# Antibody variants against a MazG catalytic core domain

The target was the NTP pyrophosphohydrolase MazG putative catalytic core domain-containing protein from Pasteurellaceae.

Target sequence: MKQLIQQIEQWAEDRNIINGSTVQKQIFKLSEEVGELFSGHNKNDTDKIRDSVGDSVVVLTNLCKMLNIEETLYDTYLDSDYIYEEDNVFNADEHLFWILRFLGFLSDYGVPEAEKVYPESVNMIFYNLMRYCRAKEIDIIDCTRFAYDQIKDRKGKMIDGVFVKEEDL

Starting antibody Fv, with each chain numbered sequentially: VH: QVQLVQSGAEVKKPGASVKVSCKAFGYTFIVGYLHWVRQAPGQGLEWVGWIKPRSGKTRYAQKFQGRVTMTRDTSISTAYMELSRLRSDDTAVYYCARLARPEYLYNKDYWGQGTMVTVSS VL: DIQMTQSPSSVSASVGDRVTIACQASQRLLGEVNWYQQRPGKAPQLLIYKTSSLQSGVPSRFSGSGSGTDFTLTINSLQPEDFATYYCQQSLFSPVTFGGGTKLEIK

A model of the two together, with the target as the first chain:
Amino acid sequence: MKQLIQQIEQWAEDRNIINGSTVQKQIFKLSEEVGELFSGHNKNDTDKIRDSVGDSVVVLTNLCKMLNIEETLYDTYLDSDYIYEEDNVFNADEHLFWILRFLGFLSDYGVPEAEKVYPESVNMIFYNLMRYCRAKEIDIIDCTRFAYDQIKDRKGKMIDGVFVKEEDL
Amino acid sequence: QVQLVQSGAEVKKPGASVKVSCKAFGYTFIVGYLHWVRQAPGQGLEWVGWIKPRSGKTRYAQKFQGRVTMTRDTSISTAYMELSRLRSDDTAVYYCARLARPEYLYNKDYWGQGTMVTVSS
Amino acid sequence: DIQMTQSPSSVSASVGDRVTIACQASQRLLGEVNWYQQRPGKAPQLLIYKTSSLQSGVPSRFSGSGSGTDFTLTINSLQPEDFATYYCQQSLFSPVTFGGGTKLEIK
């Protein structure tokens, strides 16, 4: 997981995403990927779930880099499995509700005091995404690797704060 | 059984330092957060800070910044809180605690027995 | 920091009475409010979590309710062992914050 996060960070830097996008644009992108995740969940579409999970981790990694909290994401990853062992109860639906709730706290971006909760909000989205994956018997590392493999050689440019693939130009 | 066992009571003079220990039993010590909470006589509960035992990272309440240091020794599953430049209003019972995370769908707390720290001339 | 404003600071009541304790948060907590009971000389004990869920072993005379920023703890038919200090608390966001406490005393 740590190496994948570092590779995604390097990819985002190399494509000018960190400086060429905004936190708000990445929050909107995260909202899109969470919407895809809900669509996959509602339809019991495992491929869509896996794709949206991987893409969500990519966006979360970009957000953490832009917010200067990149170490927090890996720390959350390391803690999540041990907490699961003590609780031993997984509820996929409740994890999705928590993802929505913390995504809602991110929607207050630009409000002066709202940014104080962004690090915890990003962490809790990632934490609940990992627990969702455990409840669905999905390997979040494999999802993240697949997402990175799809983007690592992707060419394109930033247009209005959004990375546009070469084929869509 | 999960248990947090703290060091004994301490009597200190103003300007001194105190170091309270908290030994964990019955759970994986490096997982999650260990919190420190104090309570002055007749007063409410006051959060001092937390430590993540895995990394040693800490967060302190602003009131204690510059005076408190939280550390741990993972080889003996023990956390420490050191408070320096003691004043009489630091007289309190100091608790270590593993607090529930409501968002985890699991809500169990574990508290140490408390350590009385008395600061008097 | 999230402020937890608890009222009243103390209440005198008799065995068998109904008591209600209020807690107001400075921002929305998504129902993630906990209630603690503390007897003299003891560590706090978790009584209610997620606004209304009773911790294992807690009698049904205790109940919690609330939404948004306004939360309540209710004790129906007070018993002698219920005379203690009660705290509301949130740990959804850092730093962890407690209400100021409500001391429940026998009348």

All structures and outcomes here are computed predictions, plausible but never checked by experiment.

## The heavy-chain loops

Trial 1 paired heavy Tyr106Leu + light Arg28Ser, at residues that only grazed target Asp87 and Phe105, respectively. Predicted binding was essentially unchanged, and the starting design remained the baseline. The leucine rested against target Tyr84, while the serine still brushed Phe105. Probably neither original side chain had contributed much.

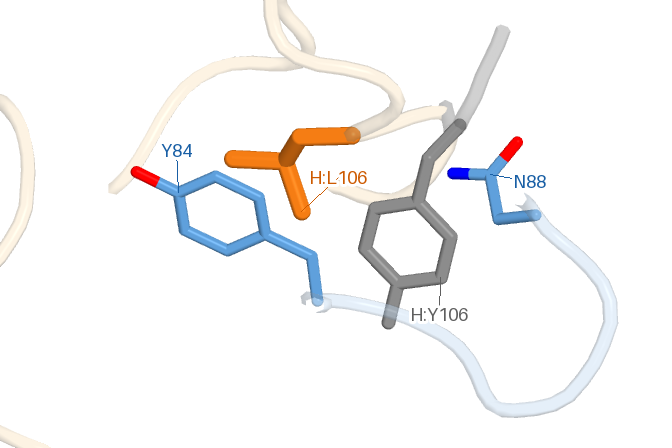
Heavy Tyr106Leu near target Tyr84 and Asn88, with the old binder overlaid on the new pose, the old side chain gray, the new one orange and target residues blue. Throughout, dashed lines are the polar contacts of just the one model drawn; a bond that most other predictions lack is treated as absent in the text.

In trial 2, heavy Lys52Tyr + heavy Tyr106Trp replaced a lysine salt-bridged to target Asp79 and the tyrosine beside target Asp87. The pair made no real difference to predicted binding and was dropped. Heavy Tyr52 lay against target Asp75 and Asp79, hydrogen-bonding to both, and the tryptophan met target Tyr84. These contacts may simply have offset the lost salt bridge.

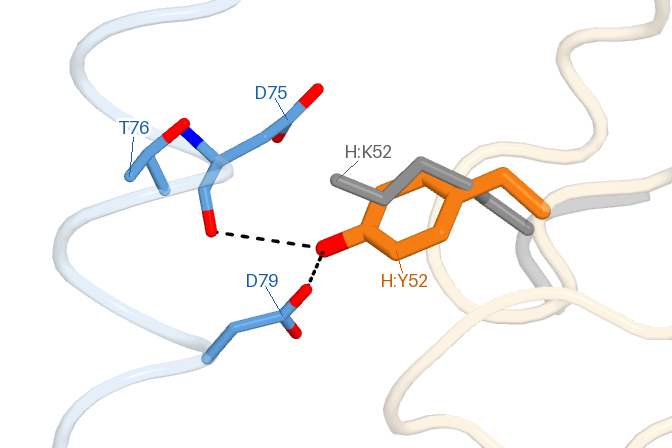
Heavy Lys52Tyr beside target Asp75, Thr76 and Asp79.

Trial 3 made the swap heavy Val31Thr in CDR-H1, where the valine leaned on target Tyr82. Predicted binding held level, so valine stayed. Threonine, similar in shape, kept the same contact, and its hydroxyl apparently added nothing.

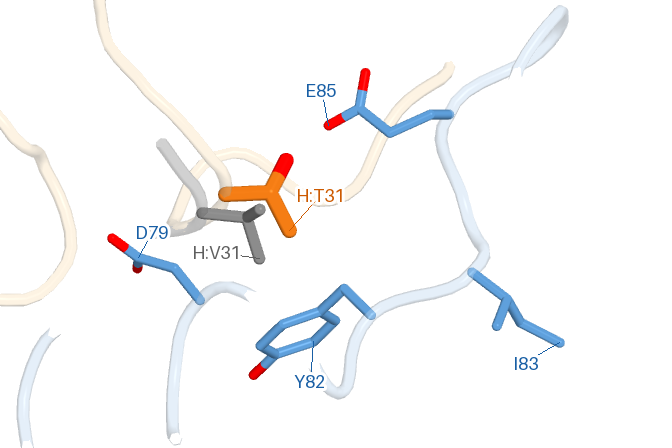
Heavy Val31Thr with target Asp79, Tyr82, Ile83 and Glu85.

Trial 4, heavy Leu105Gly, removed a CDR-H3 side chain that sat against target Glu94 and His95. Predicted binding was stronger, and this variant became the baseline. The glycine formed a backbone-to-backbone hydrogen bond with target Asn88. The leucine had probably been an awkward fit on that polar surface, and removing it may have let the loop settle.

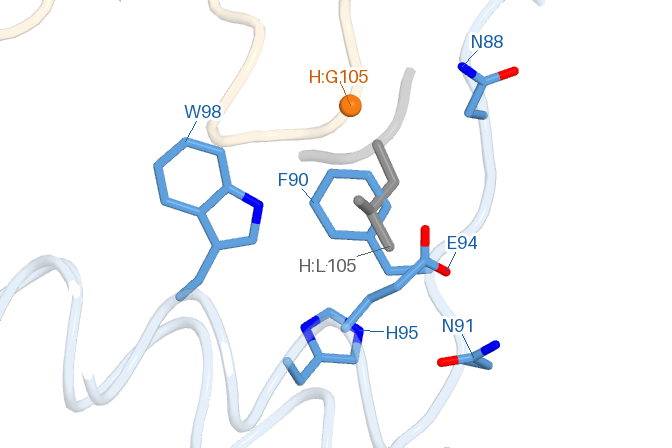
Heavy Leu105Gly among target Asn88, Glu94, His95 and Trp98.

## CDR-L3 and the target helices

Trial 5 tested light Leu92Gly, at a leucine nestled against target Phe102 and Phe105. The swap weakened predicted binding and was discarded. Glycine made no lasting contact, and light Ser94 lost its side-chain hydrogen bond to target Glu120. New polar contacts from the heavy chain seemingly could not make up for uncovering the aromatic rings.

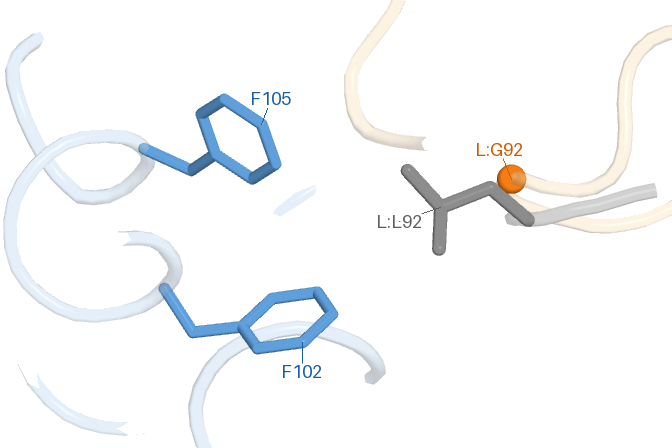
Light Leu92Gly opposite target Phe102 and Phe105.

Trial 6, light Ser94Gly, replaced a serine that hydrogen-bonded to target Glu120 through both backbone and side chain. With predicted binding much the same, the baseline stood. Glycine kept the backbone bond, suggesting that the hydroxyl was dispensable.

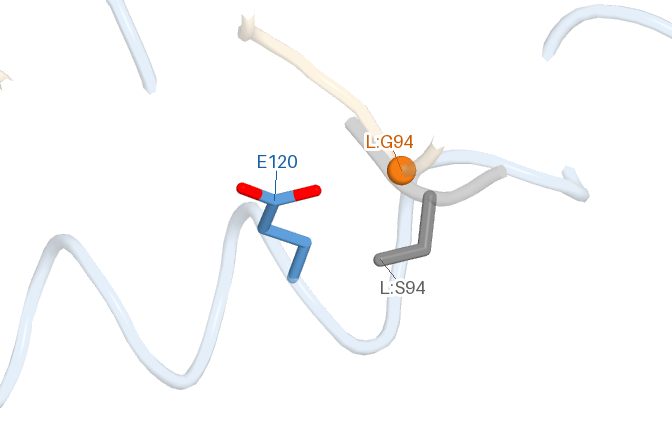
Light Ser94Gly next to target Glu120.

## CDR-H3 and the first loop of each chain

In trial 7, heavy Asn107His altered a residue at the edge of contact with target Asn88. Predicted binding hardly moved, and the swap was not kept. Histidine made the same glancing contact, so the position was probably too peripheral to matter.

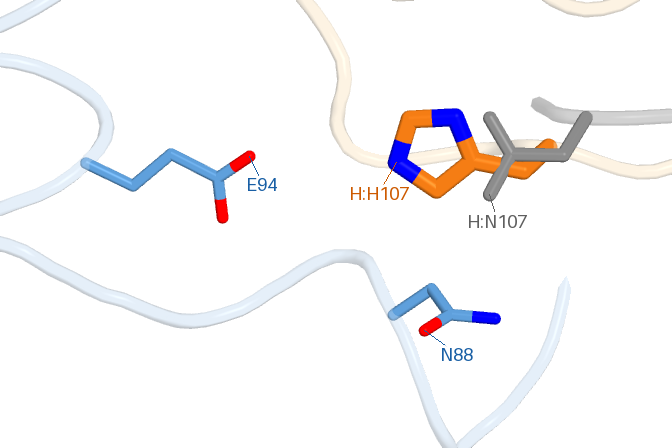
Heavy Asn107His near target Asn88 and Glu94.

Trial 8 combined heavy Val31Tyr + light Leu30Val. In this baseline the valine touched target Tyr82 and Tyr84, with a backbone hydrogen bond to the latter, while the leucine lay on target Arg101 and Phe105. No clear change in predicted binding followed, and both swaps were set aside. The new tyrosine retained only target Tyr82, whereas light Val30 kept both partners and added target Trp98. Loss and gain may have cancelled.

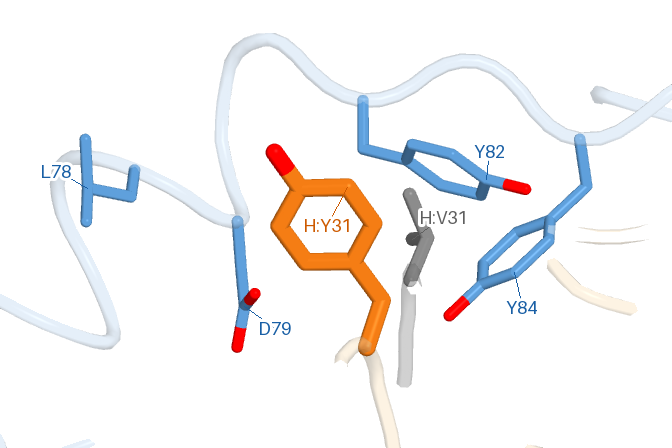
Heavy Val31Tyr with target Leu78, Asp79, Tyr82 and Tyr84.

Trial 9, heavy Gly105Pro + heavy Tyr106Thr, replaced the glycine bonded to target Asn88 and a tyrosine now lying along target Tyr84, Glu86 and Asp87. Predicted binding was comparable, leaving the baseline in place. Proline, which lacks a backbone NH, had no stable contact, and threonine only skimmed the two acids. Elsewhere, heavy Pro102 reached target Trp98 and light Arg28 formed a salt bridge with target Asp108. These may have compensated, or glycine's earlier benefit may have come more from removing leucine than from the hydrogen bond.

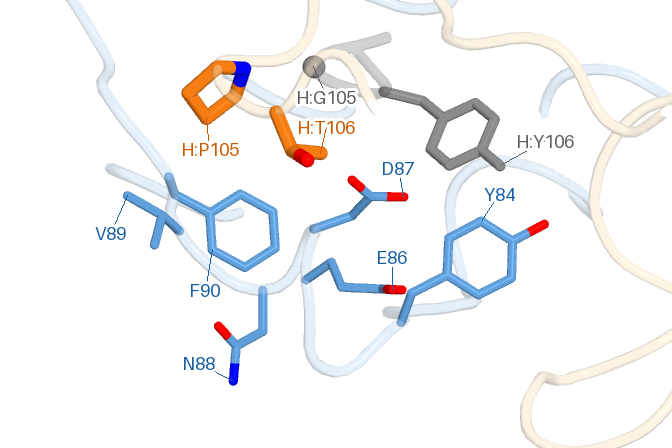
Heavy Gly105Pro + heavy Tyr106Thr along target Tyr84, Glu86, Asp87 and Asn88.

Trial 10 brought light Leu30Phe + light Leu92Gly, at the two leucines that together covered target Arg101, Phe102 and Phe105. Predicted binding was far weaker, and the pair was rejected. The antibody could not be placed reliably, leaving no contacts to interpret. Light Leu92Gly had already hurt alone, and the bulkier phenylalanine may have added crowding, though it was never tested separately.

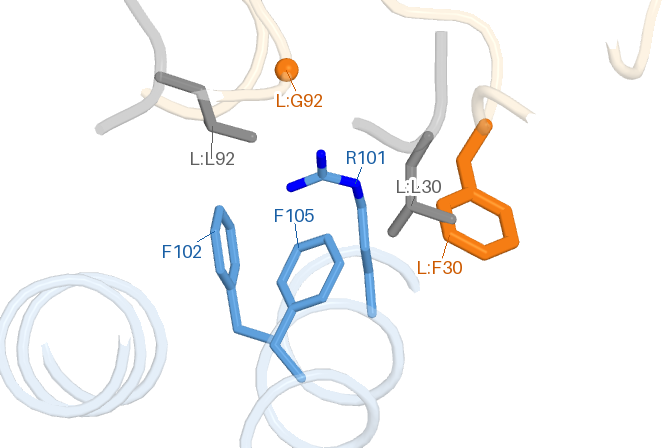
Light Leu30Phe + light Leu92Gly with target Arg101, Phe102 and Phe105.

In trial 11, heavy Tyr33Glu changed a CDR-H1 residue with no consistent partner on the target. Predicted binding strengthened, and the swap entered the baseline. The glutamate had no consistent partner either, and heavy Glu103 lost its contact with target Phe102. The contacts did not explain this gain.

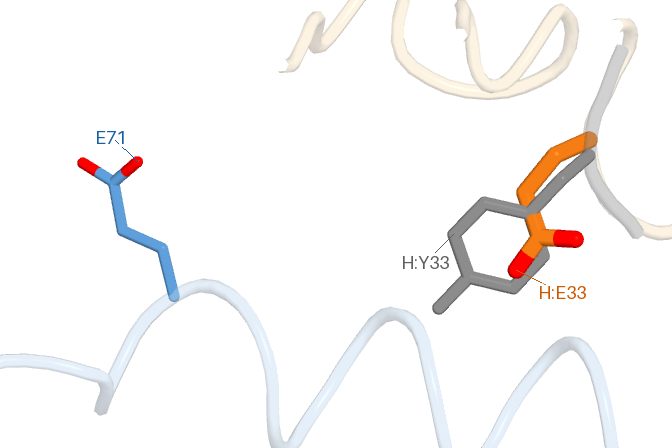
Heavy Tyr33Glu shown with target Glu71.

## The target's acidic patch and neighboring loop

Trial 12 joined heavy Ser55Arg + light Glu32Leu. The CDR-H2 serine scarcely reached target Asp75, and the CDR-L1 glutamate rested on target Trp98. Together they gave stronger predicted binding, and both were carried forward. The arginine formed salt bridges with target Asp75 and Asp79 and lay against Leu78, while the leucine stayed on target Trp98. A long cation suits clustered acids, and a hydrocarbon suits an indole ring, so either swap or both could have been responsible.

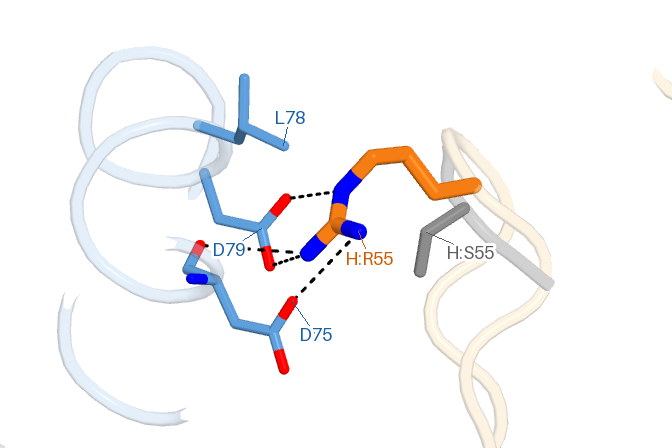
Heavy Ser55Arg by target Asp75, Leu78 and Asp79, with the old binder overlaid on the new pose.

Trial 13 was heavy Tyr104Leu + heavy Lys108Tyr. The original tyrosine sat among target Ile83, Tyr84, Met124 and Tyr127, and the lysine just brushed target Asp87. Predicted binding came out weaker, so neither was kept. The pose shifted, leaving the leucine grazing target Glu86 and the new tyrosine without a regular partner. Losing the ring that spanned the target's loop and helix was the likelier cause, although neither swap was isolated.

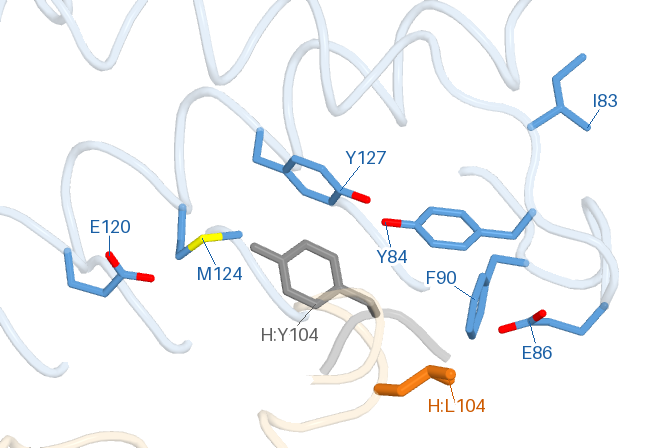
Heavy Tyr104Leu amid target Ile83, Tyr84, Glu86, Met124 and Tyr127.

Trial 14, heavy Arg55Lys + heavy Arg101Lys, replaced one arginine engaging target Asp75, Leu78 and Asp79 and another resting on target Tyr84. This weakened predicted binding, and the baseline kept its arginines. Heavy Lys55 held only the salt bridge to target Asp75, and heavy Lys101 made no sustained contact. Since charge was conserved, the reach and flat guanidinium group of arginine probably mattered at one or both sites.

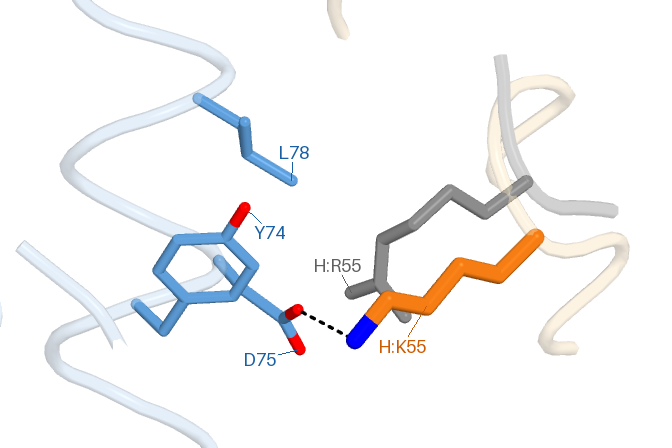
Heavy Arg55Lys by target Tyr74, Asp75 and Leu78, with the old binder overlaid on the new pose.

Trial 15 tested heavy Arg54Lys, at an arginine that salt-bridged to target Asp79, hydrogen-bonded to the Leu78 backbone and leaned on Tyr82. Predicted binding stayed about even, and the baseline was retained. Lysine gave up those contacts for a salt bridge to target Asp81, apparently an adequate substitute.

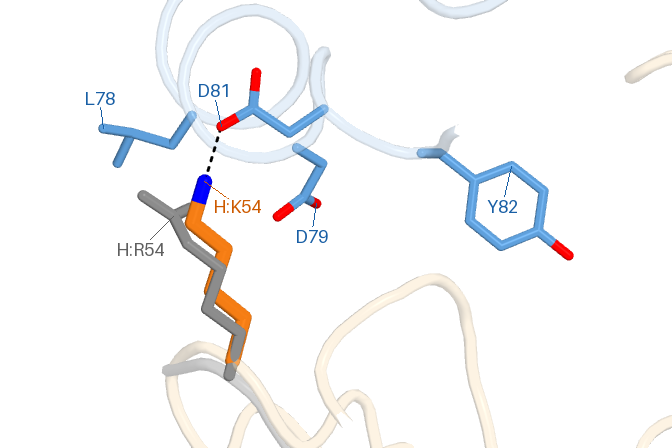
Heavy Arg54Lys with target Leu78, Asp79, Asp81 and Tyr82.

## The whole interface

The best design came from trial 12 and carried heavy Tyr33Glu + heavy Ser55Arg + heavy Leu105Gly + light Glu32Leu. Its predicted binding was far stronger than the starting design's, and its interface was modelled with moderate confidence.

Final sequence: VH: QVQLVQSGAEVKKPGASVKVSCKAFGYTFIVGELHWVRQAPGQGLEWVGWIKPRRGKTRYAQKFQGRVTMTRDTSISTAYMELSRLRSDDTAVYYCARLARPEYGYNKDYWGQGTMVTVSS VL: DIQMTQSPSSVSASVGDRVTIACQASQRLLGLVNWYQQRPGKAPQLLIYKTSSLQSGVPSRFSGSGSGTDFTLTINSLQPEDFATYYCQQSLFSPVTFGGGTKLEIK

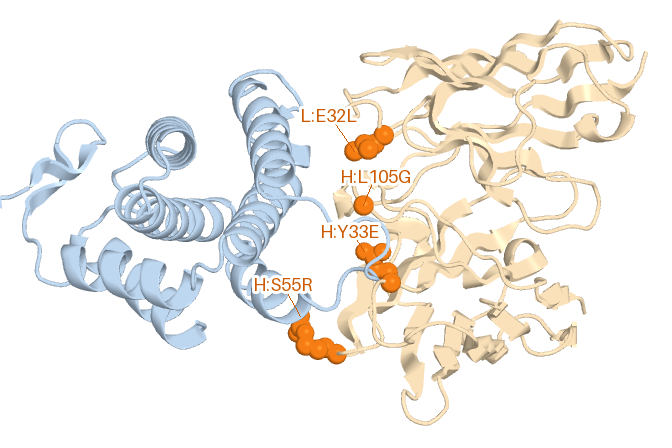
The final complex, with the target pale blue, the binder pale orange and side chains that differ from the start as orange spheres.

The predictions favored a positively charged CDR-H2 against target Asp75 and Asp79, supplied by heavy Lys52, Arg54, Arg55 and Lys57. Tyrosine was tolerated at heavy 52 and lysine at heavy 54, while paired swaps pointed to arginine at heavy 55. In CDR-H3, they favored an aromatic residue at heavy 104 against target Tyr84, Met124 and Tyr127, a compact one at heavy 105 and possibly arginine at heavy 101. Glutamate was preferred at heavy 33 for reasons that remained unclear.

On the light chain, the predictions favored hydrophobic cover for target Trp98, Phe102 and Phe105, provided by light Leu30, Leu32, Leu92 and Phe93. Heavy 31, 106 and 107 and light 94 accepted the alternatives tried. The choices to avoid, as modelled, were leucine at heavy 105, glycine at light 92 (especially with phenylalanine at light 30), lysines at both heavy 55 and 101, and probably losing the ring at heavy 104.